# Tuning a nanobody against a DUF2442 protein

The target is a DUF2442 domain-containing protein from Coriobacteriia.

Target sequence: MAVPEWVVREAAPHEDYTIELVFADGQHRVFDAAPLLEESFYKPLRQLPRFLSARVECGTVVWDDDLDIAPETLYERSRVA

Starting nanobody, numbered sequentially rather than by an antibody scheme: QVQLQESGGGLVQAGGSLRLSCAASGGTFSIALMGWFRQAPGKEREFVAASRRYGRTTYYADSVRGRFTISRDNAKNTVYLEMNSLKPEDTAVYYCAALLGGYPLFIDPSDYDFWGQGTQVTVSS

In silico complex, binder last:
């Protein structure tokens, strides 16, 4: 079975609240996480060290303390780099 | 040893709905993701949906997105698959599977460590 294009392979968070992403289709995209910080679930990420804990698990971006985001959201809302 | 027990399969008319359940028992602390695969006669086992054990992330195969919903109840170590708008092509044996932590891939059956016995879903036209 082919890996869907929305699967995240790599993630690099930055201090301006963006995340550089590499997806399974090889696309390099940039996700602007700042709008997420208005949602109650993601408000802890306003603390920069928490945001910078971003890493890839199970094909998506996760942070400490069980925060995560759907990889399709990352794919749909990111911009091609 | 993680053990998975599925329930909820059956026969339903096209357009109908079913809800599958999969309860995990045994050393469940190591489970990072639980999901569903299906296998129709003459076909390979294919990914349907999965839910991370911790966090809110869920995953869906394109063929079921918008029609199926995976959810979980961590207090019961159980995942559910609500299948709506069922079509004859959804007819298959549905298997629950569990993935232990530390692995980045989850789409291939070989990525999963434990499997249920399967439950038949049959959708008549």
């Amino acid at each position: 079975m082919a890996v869907p294009e929305w699967v995240v392979r790599e993630a690099a968070p930055h201090e301006d609240y963006t995340i550089e992403l590499v997806f399974a289709d090889g696309q390099h995209r940039v996700f602007d996480a700042a709008p997420l910080l208005e949602e109650s679930f993601y408000k802890p990420l306003r603390q920069l060290p928490r945001f910078l804990s971003a890493r890839v698990e199970c094909g998506t971006v996760v942070w400490d303390d069980d925060l995560d985001i759907a990889p399709e959201t990352l794919y749909e809302r990111s911009r091609v780099a | 040893q993680v053990q998975l027990q599925e329930s909820g399969g059956g026969l339903v008319q096209a357009g109908g709905s079913l809800r599958l359940s999969c309860a995990a028992s045994g050393g469940t602390f190591s489970i990072a993701l639980m999901g569903w695969f299906r296998q129709a006669p003459g076909k390979e086992r294919e990914f349907v949906a999965a839910s991370r054990r911790y966090g809110r992330t869920t995953y869906y195969a394109d063929s079921v997105r918008g029609r199926f919903t995976i959810s979980r109840d961590n207090a019961k170590n159980t995942v559910y698959l609500e299948m709506n708008s069922l079509k004859p092509e959804d007819t298959a044996v549905y298997y629950c599977a569990a993935l232990l932590g530390g692995y980045p891939l989850f789409i291939d059956p070989s990525d999963y460590d434990f499997w249920g016995q399967g439950t038949q879903v049959t959708v008549s036209s």

All structures and changes in binding described here are computer predictions, not laboratory measurements.

## The loops facing target C58, D66 and the N-terminus

Q: In the starting binder, A32 in CDR1 has no steady contact, while P104 in CDR3 shares a backbone hydrogen bond with target G59. What does A32L + P104A do?

A: The pair ranks better and becomes the reference, the design on which mutations are made until another outranks it. L32 only brushes target E57, and A104 target C58. Elsewhere, binder R52 packs against target D68, G55 bonds to target D66 and R56 pairs with target E39, while Y59 and F106 lose their packing on target C58. The gain may reflect a shift in seating, but neither mutation can be credited alone.

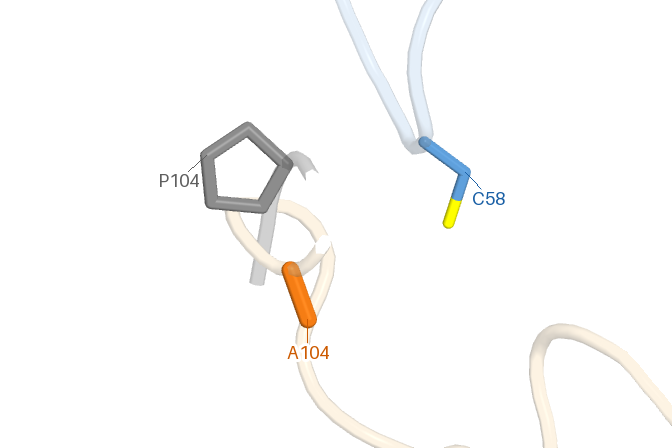
P104A beside target C58, with the old side chain gray, the new one orange and the target blue. In every panel, a dashed line is a polar contact in that particular model; a bond that most other predictions lack is treated as absent in the text.

Q: Binder L105 in CDR3 rests against target V3. How does L105D fare?

A: The modelled interface deteriorates, so leucine stays. D105 merely grazes target V3 and R9. Binder F106 gains packing on target C58 and G59, but CDR2 loses contacts with target D66 and D68. A carboxylate probably suits this nonpolar patch poorly, and no salt bridge to target R9 compensates.

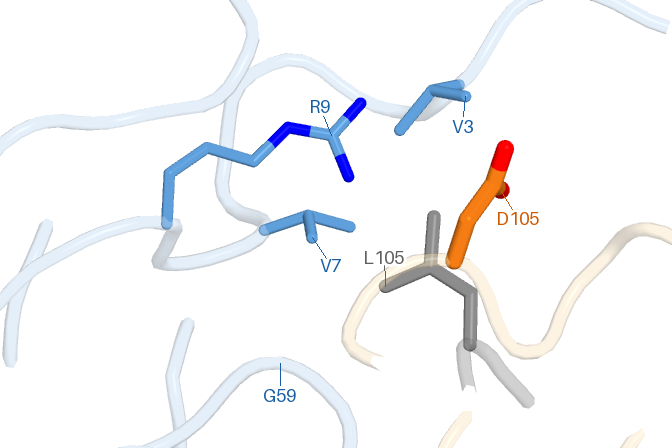
L105D with target V3, V7, R9 and G59.

Q: Binder Y54 in CDR2 lies against target D66, and I107 in CDR3 against target M1 and P4. What follows from Y54L + I107Y?

A: This variant ranks far worse and is dropped. The model cannot place it reliably, so there are no new contacts to read. A bulky tyrosine might crowd the target's N-terminus, though this round does not separate the mutations.

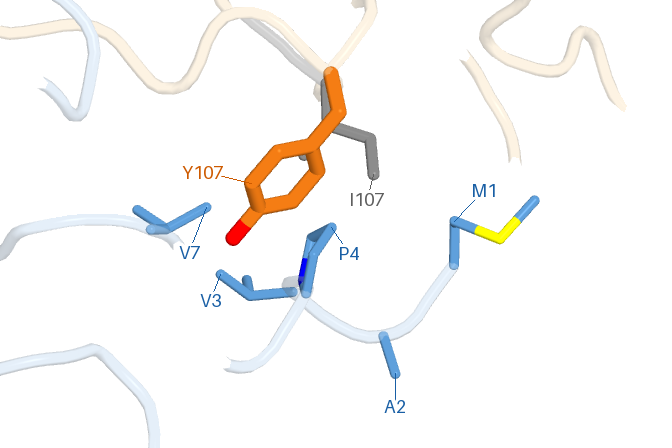
I107Y, overlaid on the earlier pose, with target M1, A2, V3, P4 and V7.

Q: Binder F106 packs against target W6 and V7, while binder D108 has no regular partner. What about F106P + D108L?

A: It comes out behind in the prediction, and the reference stands. P106 sits on target C58 instead, and L108 finds nothing to hold. Binder I107 picks up target V3, but G55 loses its bond to target D66. Removing the aromatic ring from a hydrophobic patch is a plausible cost, as is proline's constraint on the loop.

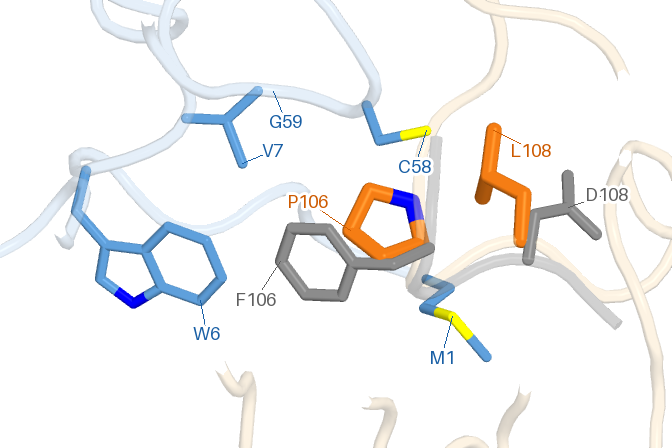
F106P + D108L with target M1, W6, V7, C58 and G59.

Q: Binder L32 and A104 lightly touch target E57 and C58, respectively. Where does L32A + A104I land?

A: It ranks worse and is set aside. A32 skims target C58, and I104 skims target C58 and G59. New packing appears elsewhere, on target M1, V62 and C58, while binder G55 loses its bond to target D66. These mixed changes do not clearly explain the result.

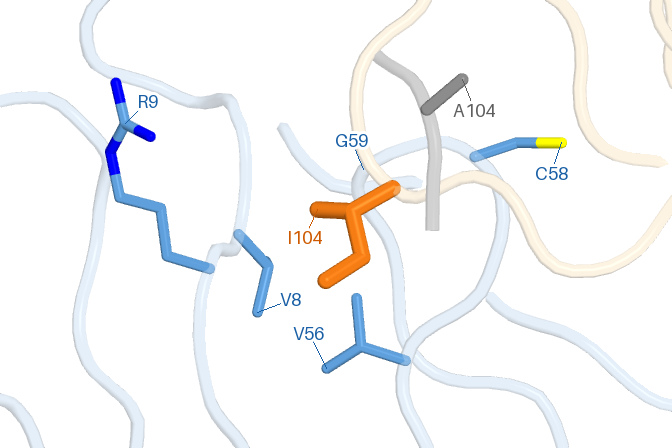
A104I, with the old binder overlaid on the new pose, near target V8, R9, V56, C58 and G59.

Q: Binder Y54 leans on target D66. Binder R56 forms a salt bridge with target E39, packs against F41 and bonds through its backbone to D68. What happens with Y54F + R56L?

A: The variant is less likely to bind, by the model, and is not kept. Its placement is too uncertain to show contacts. The mutations remove a hydroxyl and a positive charge near acidic target residues, but whether either loss matters is unresolved.

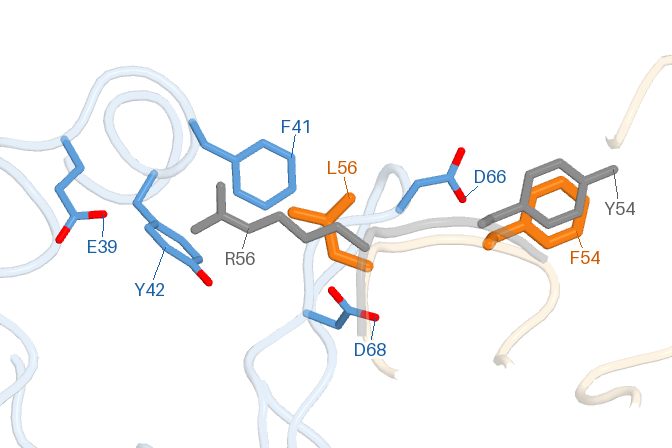
Y54F + R56L with target E39, F41, Y42, D66 and D68.

## Around target E57, C58 and D68

Q: In the binder's CDR3, L99 grazes target C58, and G102 makes a backbone-to-backbone hydrogen bond with it. What is the effect of L99I + G102P?

A: The modelled interface improves, giving a new reference. Both positions keep their contacts. Binder R52 adds packing on target V62, while the salt bridges from R56 to target E39 and from R65 to target E72 disappear. Proline and the branched isoleucine may stiffen CDR3 in a useful shape, though the contacts alone do not establish this.

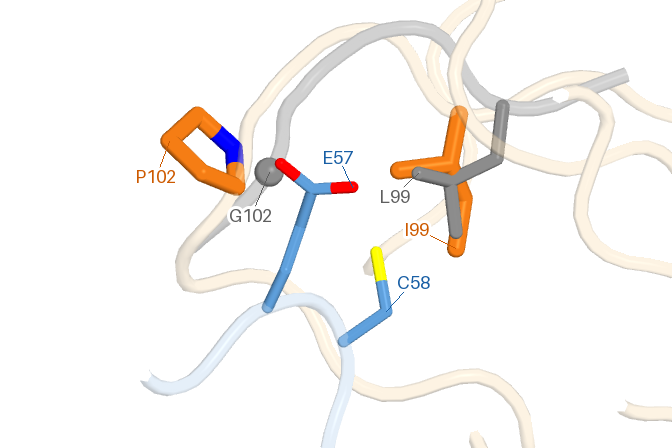
L99I + G102P with target E57 and C58.

Q: Binder R52 in CDR2 forms salt bridges with target E57 and D68 and packs against V62 and D68. How does R52K compare?

A: It is predicted to bind far more weakly, so arginine remains. K52 keeps only the salt bridge to target E57. Charge alone seems insufficient: arginine's broad, flat guanidinium group can span neighbouring carboxylates and offer a packing surface, which lysine's compact amino group does less readily.

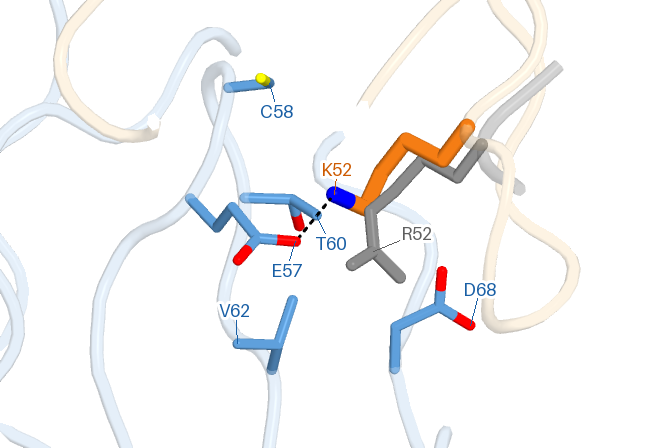
R52K with target E57, C58, T60, V62 and D68.

Q: Binder G55 is in slight contact with target D66 and D68, and F106 rests on target W6 and V7. What does G55D + F106W bring?

A: The pair falls far behind in the prediction and is discarded. No dependable pose emerges. An aspartate could be repelled by the target's own aspartates or strain a turn that needs glycine, and tryptophan could be too large for its site. Either mutation might be responsible.

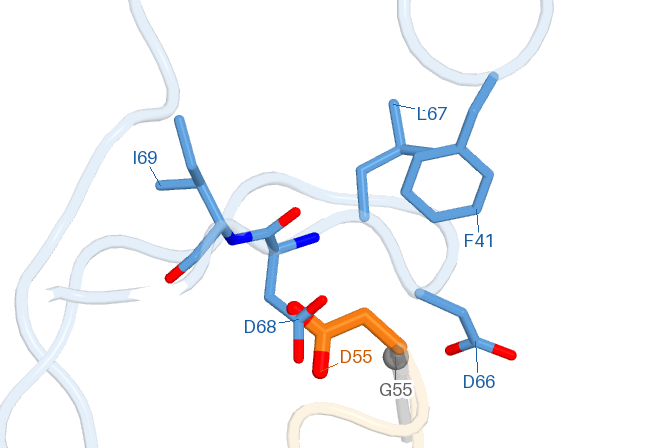
G55D, overlaid on the earlier pose, with target F41, D66, L67, D68 and I69.

Q: Binder L32 just reaches target E57 and C58. What does the model make of L32R?

A: It ranks worse, and leucine is retained. R32 does form a salt bridge with target E57, so the contacts do not explain the drop. Binder R52 already pairs with that glutamate, and another positive charge nearby may not repay the cost of shedding its water.

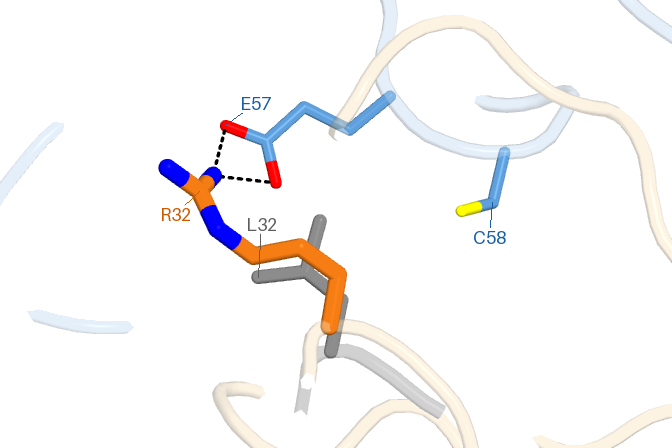
L32R with target E57 and C58.

Q: Binder G101 in CDR3 has only a glancing contact with target C58. How does G101D turn out?

A: It is more likely to bind, by the model, and becomes the reference. D101 still only grazes target C58, so no new contact accounts for the gain. Replacing a flexible glycine may help settle the loop.

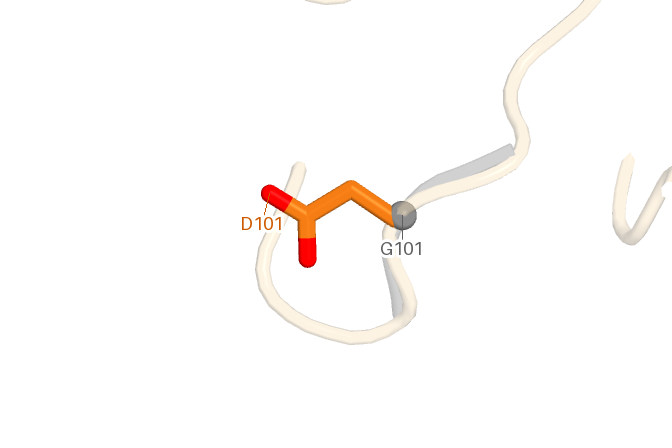
G101D, with no target residue close enough to be drawn.

## CDR2 along target D66 to A70

Q: In this reference, binder G55 shares a backbone hydrogen bond with target D66. Binder T57 bonds to target D68 through both backbone and side chain, and also to the backbone of target I69. What comes of G55R + T57N?

A: The modelled interface deteriorates sharply, and the reference is unchanged. The binder has no trustworthy placement. Position 55 may lack room for a side chain, or asparagine may fit less well than the branched threonine.

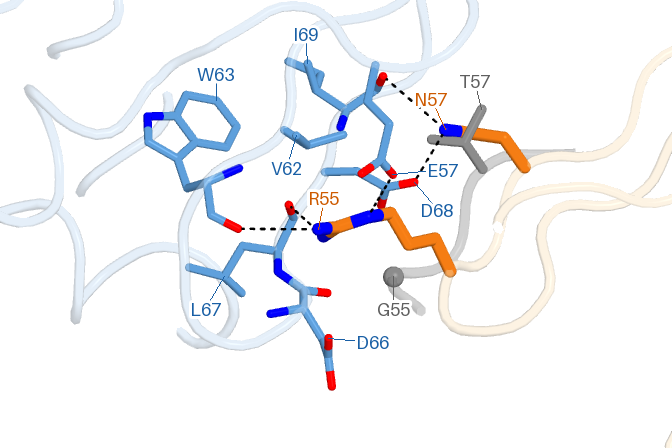
G55R + T57N with target residues including E57, V62, D66, D68 and I69.

Q: Binder Y54 still packs against target D66, and T57 still bonds to target D68 and I69. What about Y54L + T57V?

A: This pair comes out ahead in the prediction and is carried forward. L54 keeps the packing on target D66, and V57 lies against target D68, I69 and A70. Binder G55 and R56 lose backbone bonds, while R52 gains a bond to the backbone of target E57 and I107 reaches target V3.

Valine has nearly threonine's shape, so fit may matter more here than the hydroxyl. Leucine's acceptance at position 54 also points to I107Y as the likelier problem in Y54L + I107Y, although the reference has changed since then.

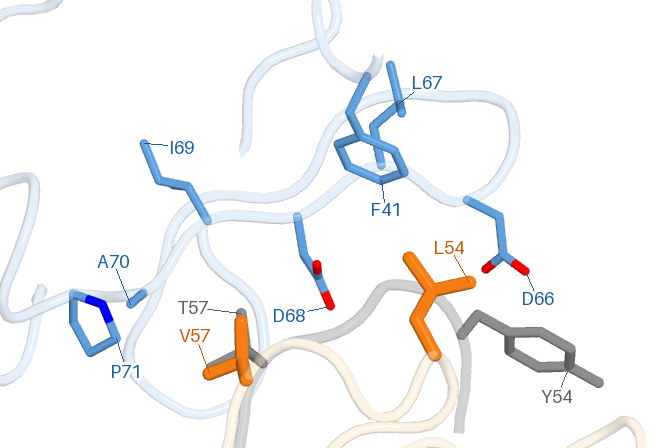
Y54L + T57V with target residues including D66, D68, I69 and A70.

## The patch around target W6 and P4

Q: Binder F106 lays its ring against target W6 and V7. What does adding a hydroxyl with F106Y do?

A: The variant is predicted to bind more weakly, so phenylalanine stays. Y106 holds target V7 but no longer packs against W6, and binder V57 slips off target A70. The polar hydroxyl probably displaces the ring from its nonpolar seat.

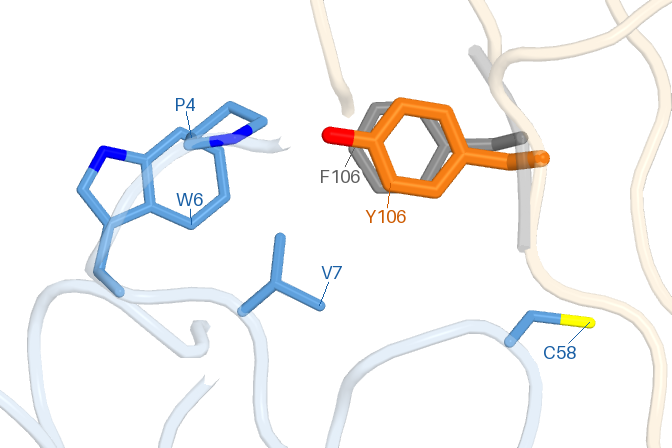
F106Y with target P4, W6, V7 and C58.

Q: Binder Y59 sits against target W6 and P71. What does removing a hydroxyl with Y59F do?

A: It ranks about the same, and the reference keeps tyrosine. F59 packs against the same target residues, suggesting that the ring does most of the work at this position.

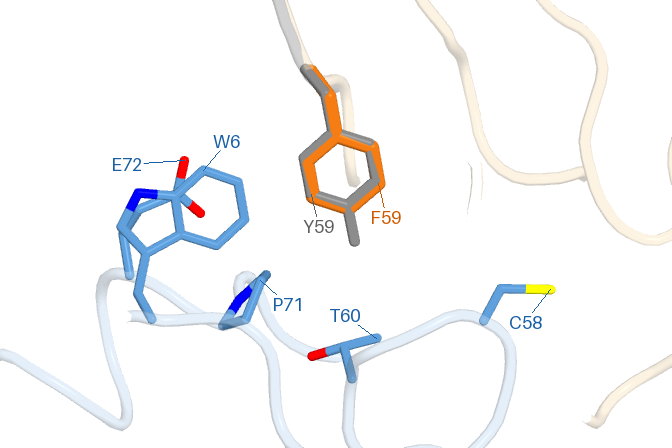
Y59F with target W6, C58, T60, P71 and E72.

Q: Binder I107 covers target M1, V3 and P4. How does I107V fare?

A: The prediction is essentially level, so isoleucine remains. The shorter V107 only skims target M1, A2, V3 and P4. Close packing on this possibly mobile chain end appears to add little beyond what a smaller nonpolar residue provides.

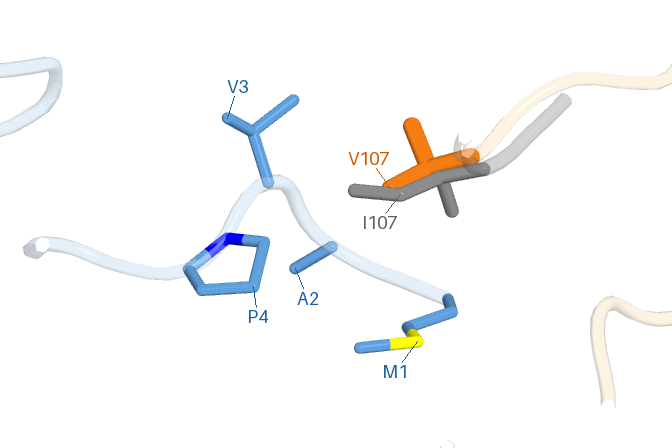
I107V with target M1, A2, V3 and P4.

## CDR1 and CDR2 beside target D68 and C58

Q: Binder R56 now packs against target F41 and hydrogen-bonds to target Y42. What is the result of R56S?

A: It is predicted to bind more tightly and takes over as the reference. S56 trades those contacts for backbone and side-chain hydrogen bonds to target D68. Binder V57 gains a backbone bond to target D68 and packing on T60, leaving A70. Binder R52 regains target V62 but loses its bond to the backbone of target E57. A small polar residue may let CDR2 settle more snugly along the target's strand.

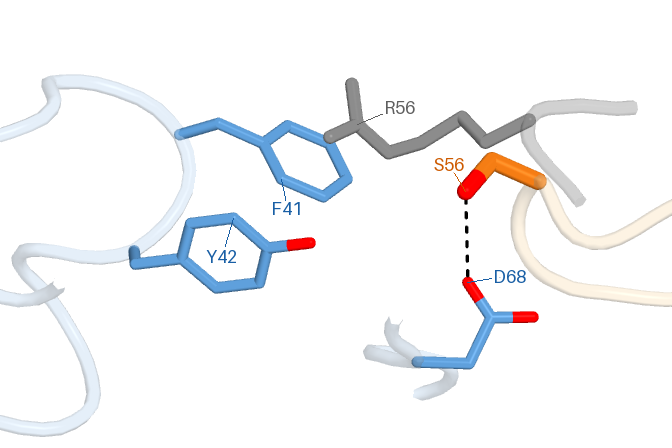
R56S with target F41, Y42 and D68.

Q: Binder L33 in CDR1 presses against target C58. What happens with L33R?

A: It ranks far worse and is rejected. The model finds no convincing arrangement for the complex. A likely reason is that a long, charged side chain cannot be accommodated where the binder's loops close around the cysteine.

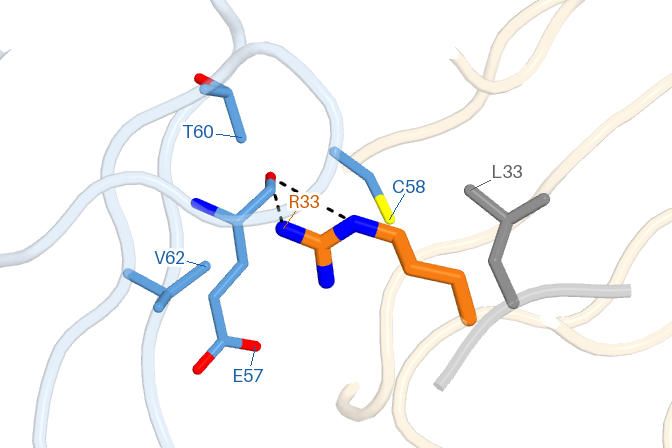
L33R with target E57, C58, T60 and V62.

Q: Binder G55 lightly touches target D66 and D68. Binder Y59 packs against target W6 and P71 and bonds to the backbone of target C58. Where does G55T + Y59K land?

A: The variant is far less likely to bind, by the model, and the reference holds. Its pose is too uncertain to interpret. Lysine removes the ring that tyrosine and phenylalanine share, and threonine may strain the turn at position 55, but their effects cannot be separated.

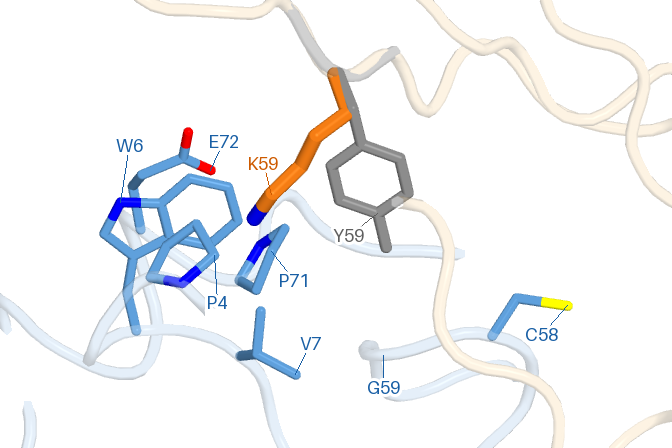
Y59K, overlaid on the earlier pose, with target residues including W6, C58, P71 and E72.

## What this target wants at its interface

The best design overall is the reference established by R56S. It carries A32L + Y54L + R56S + T57V + L99I + G101D + G102P + P104A, ranks far better than the start and has a confidently predicted interface.

Its sequence: QVQLQESGGGLVQAGGSLRLSCAASGGTFSILLMGWFRQAPGKEREFVAASRRLGSVTYYADSVRGRFTISRDNAKNTVYLEMNSLKPEDTAVYYCAAILDPYALFIDPSDYDFWGQGTQVTVSS

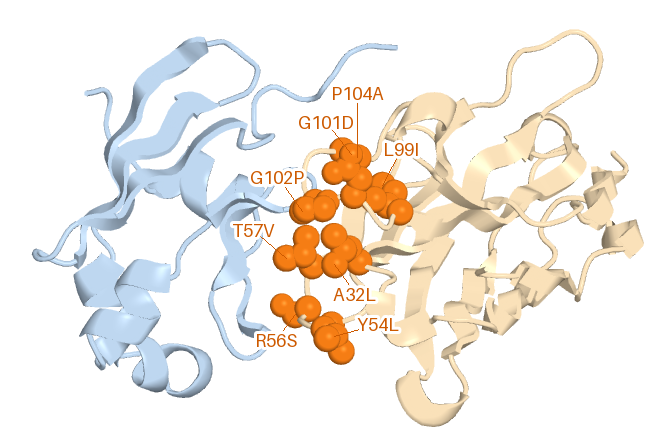
The final complex, with the target pale blue, the binder pale orange and side chains that differ from the start as orange spheres.

Along the target's acidic strands, the predictions favor arginine at binder position 52, bridging target E57 and D68, where even lysine falls far short. They also favor a small hydrogen-bonding serine at 56, facing target D68. Leucine at 54 and valine at 57, introduced together, supply the neighbouring packing.

Around target C58, the favored design uses nonpolar packing from binder L33 and I99 and a backbone hydrogen bond from P102. Binder D101 and the pair L32 and A104 help the prediction with little direct contact, perhaps through loop shape.

On the target's hydrophobic N-terminal stretch, the predictions favor phenylalanine at binder position 106 against target W6 and V7, and leucine at 105 against target V3 and V7. Either tyrosine or phenylalanine serves at 59, against target W6 and P71, and either isoleucine or valine at 107.

The predictions argue against putting charge into the binder's nonpolar contacts, as with L33R and L105D, and against adding a hydroxyl at 106. Glycine is the cautious choice at 55, since every variant replacing it ranks far worse, although each also carries another mutation. Finally, a new salt bridge is no guarantee of a better prediction: L32R gains one and still ranks worse.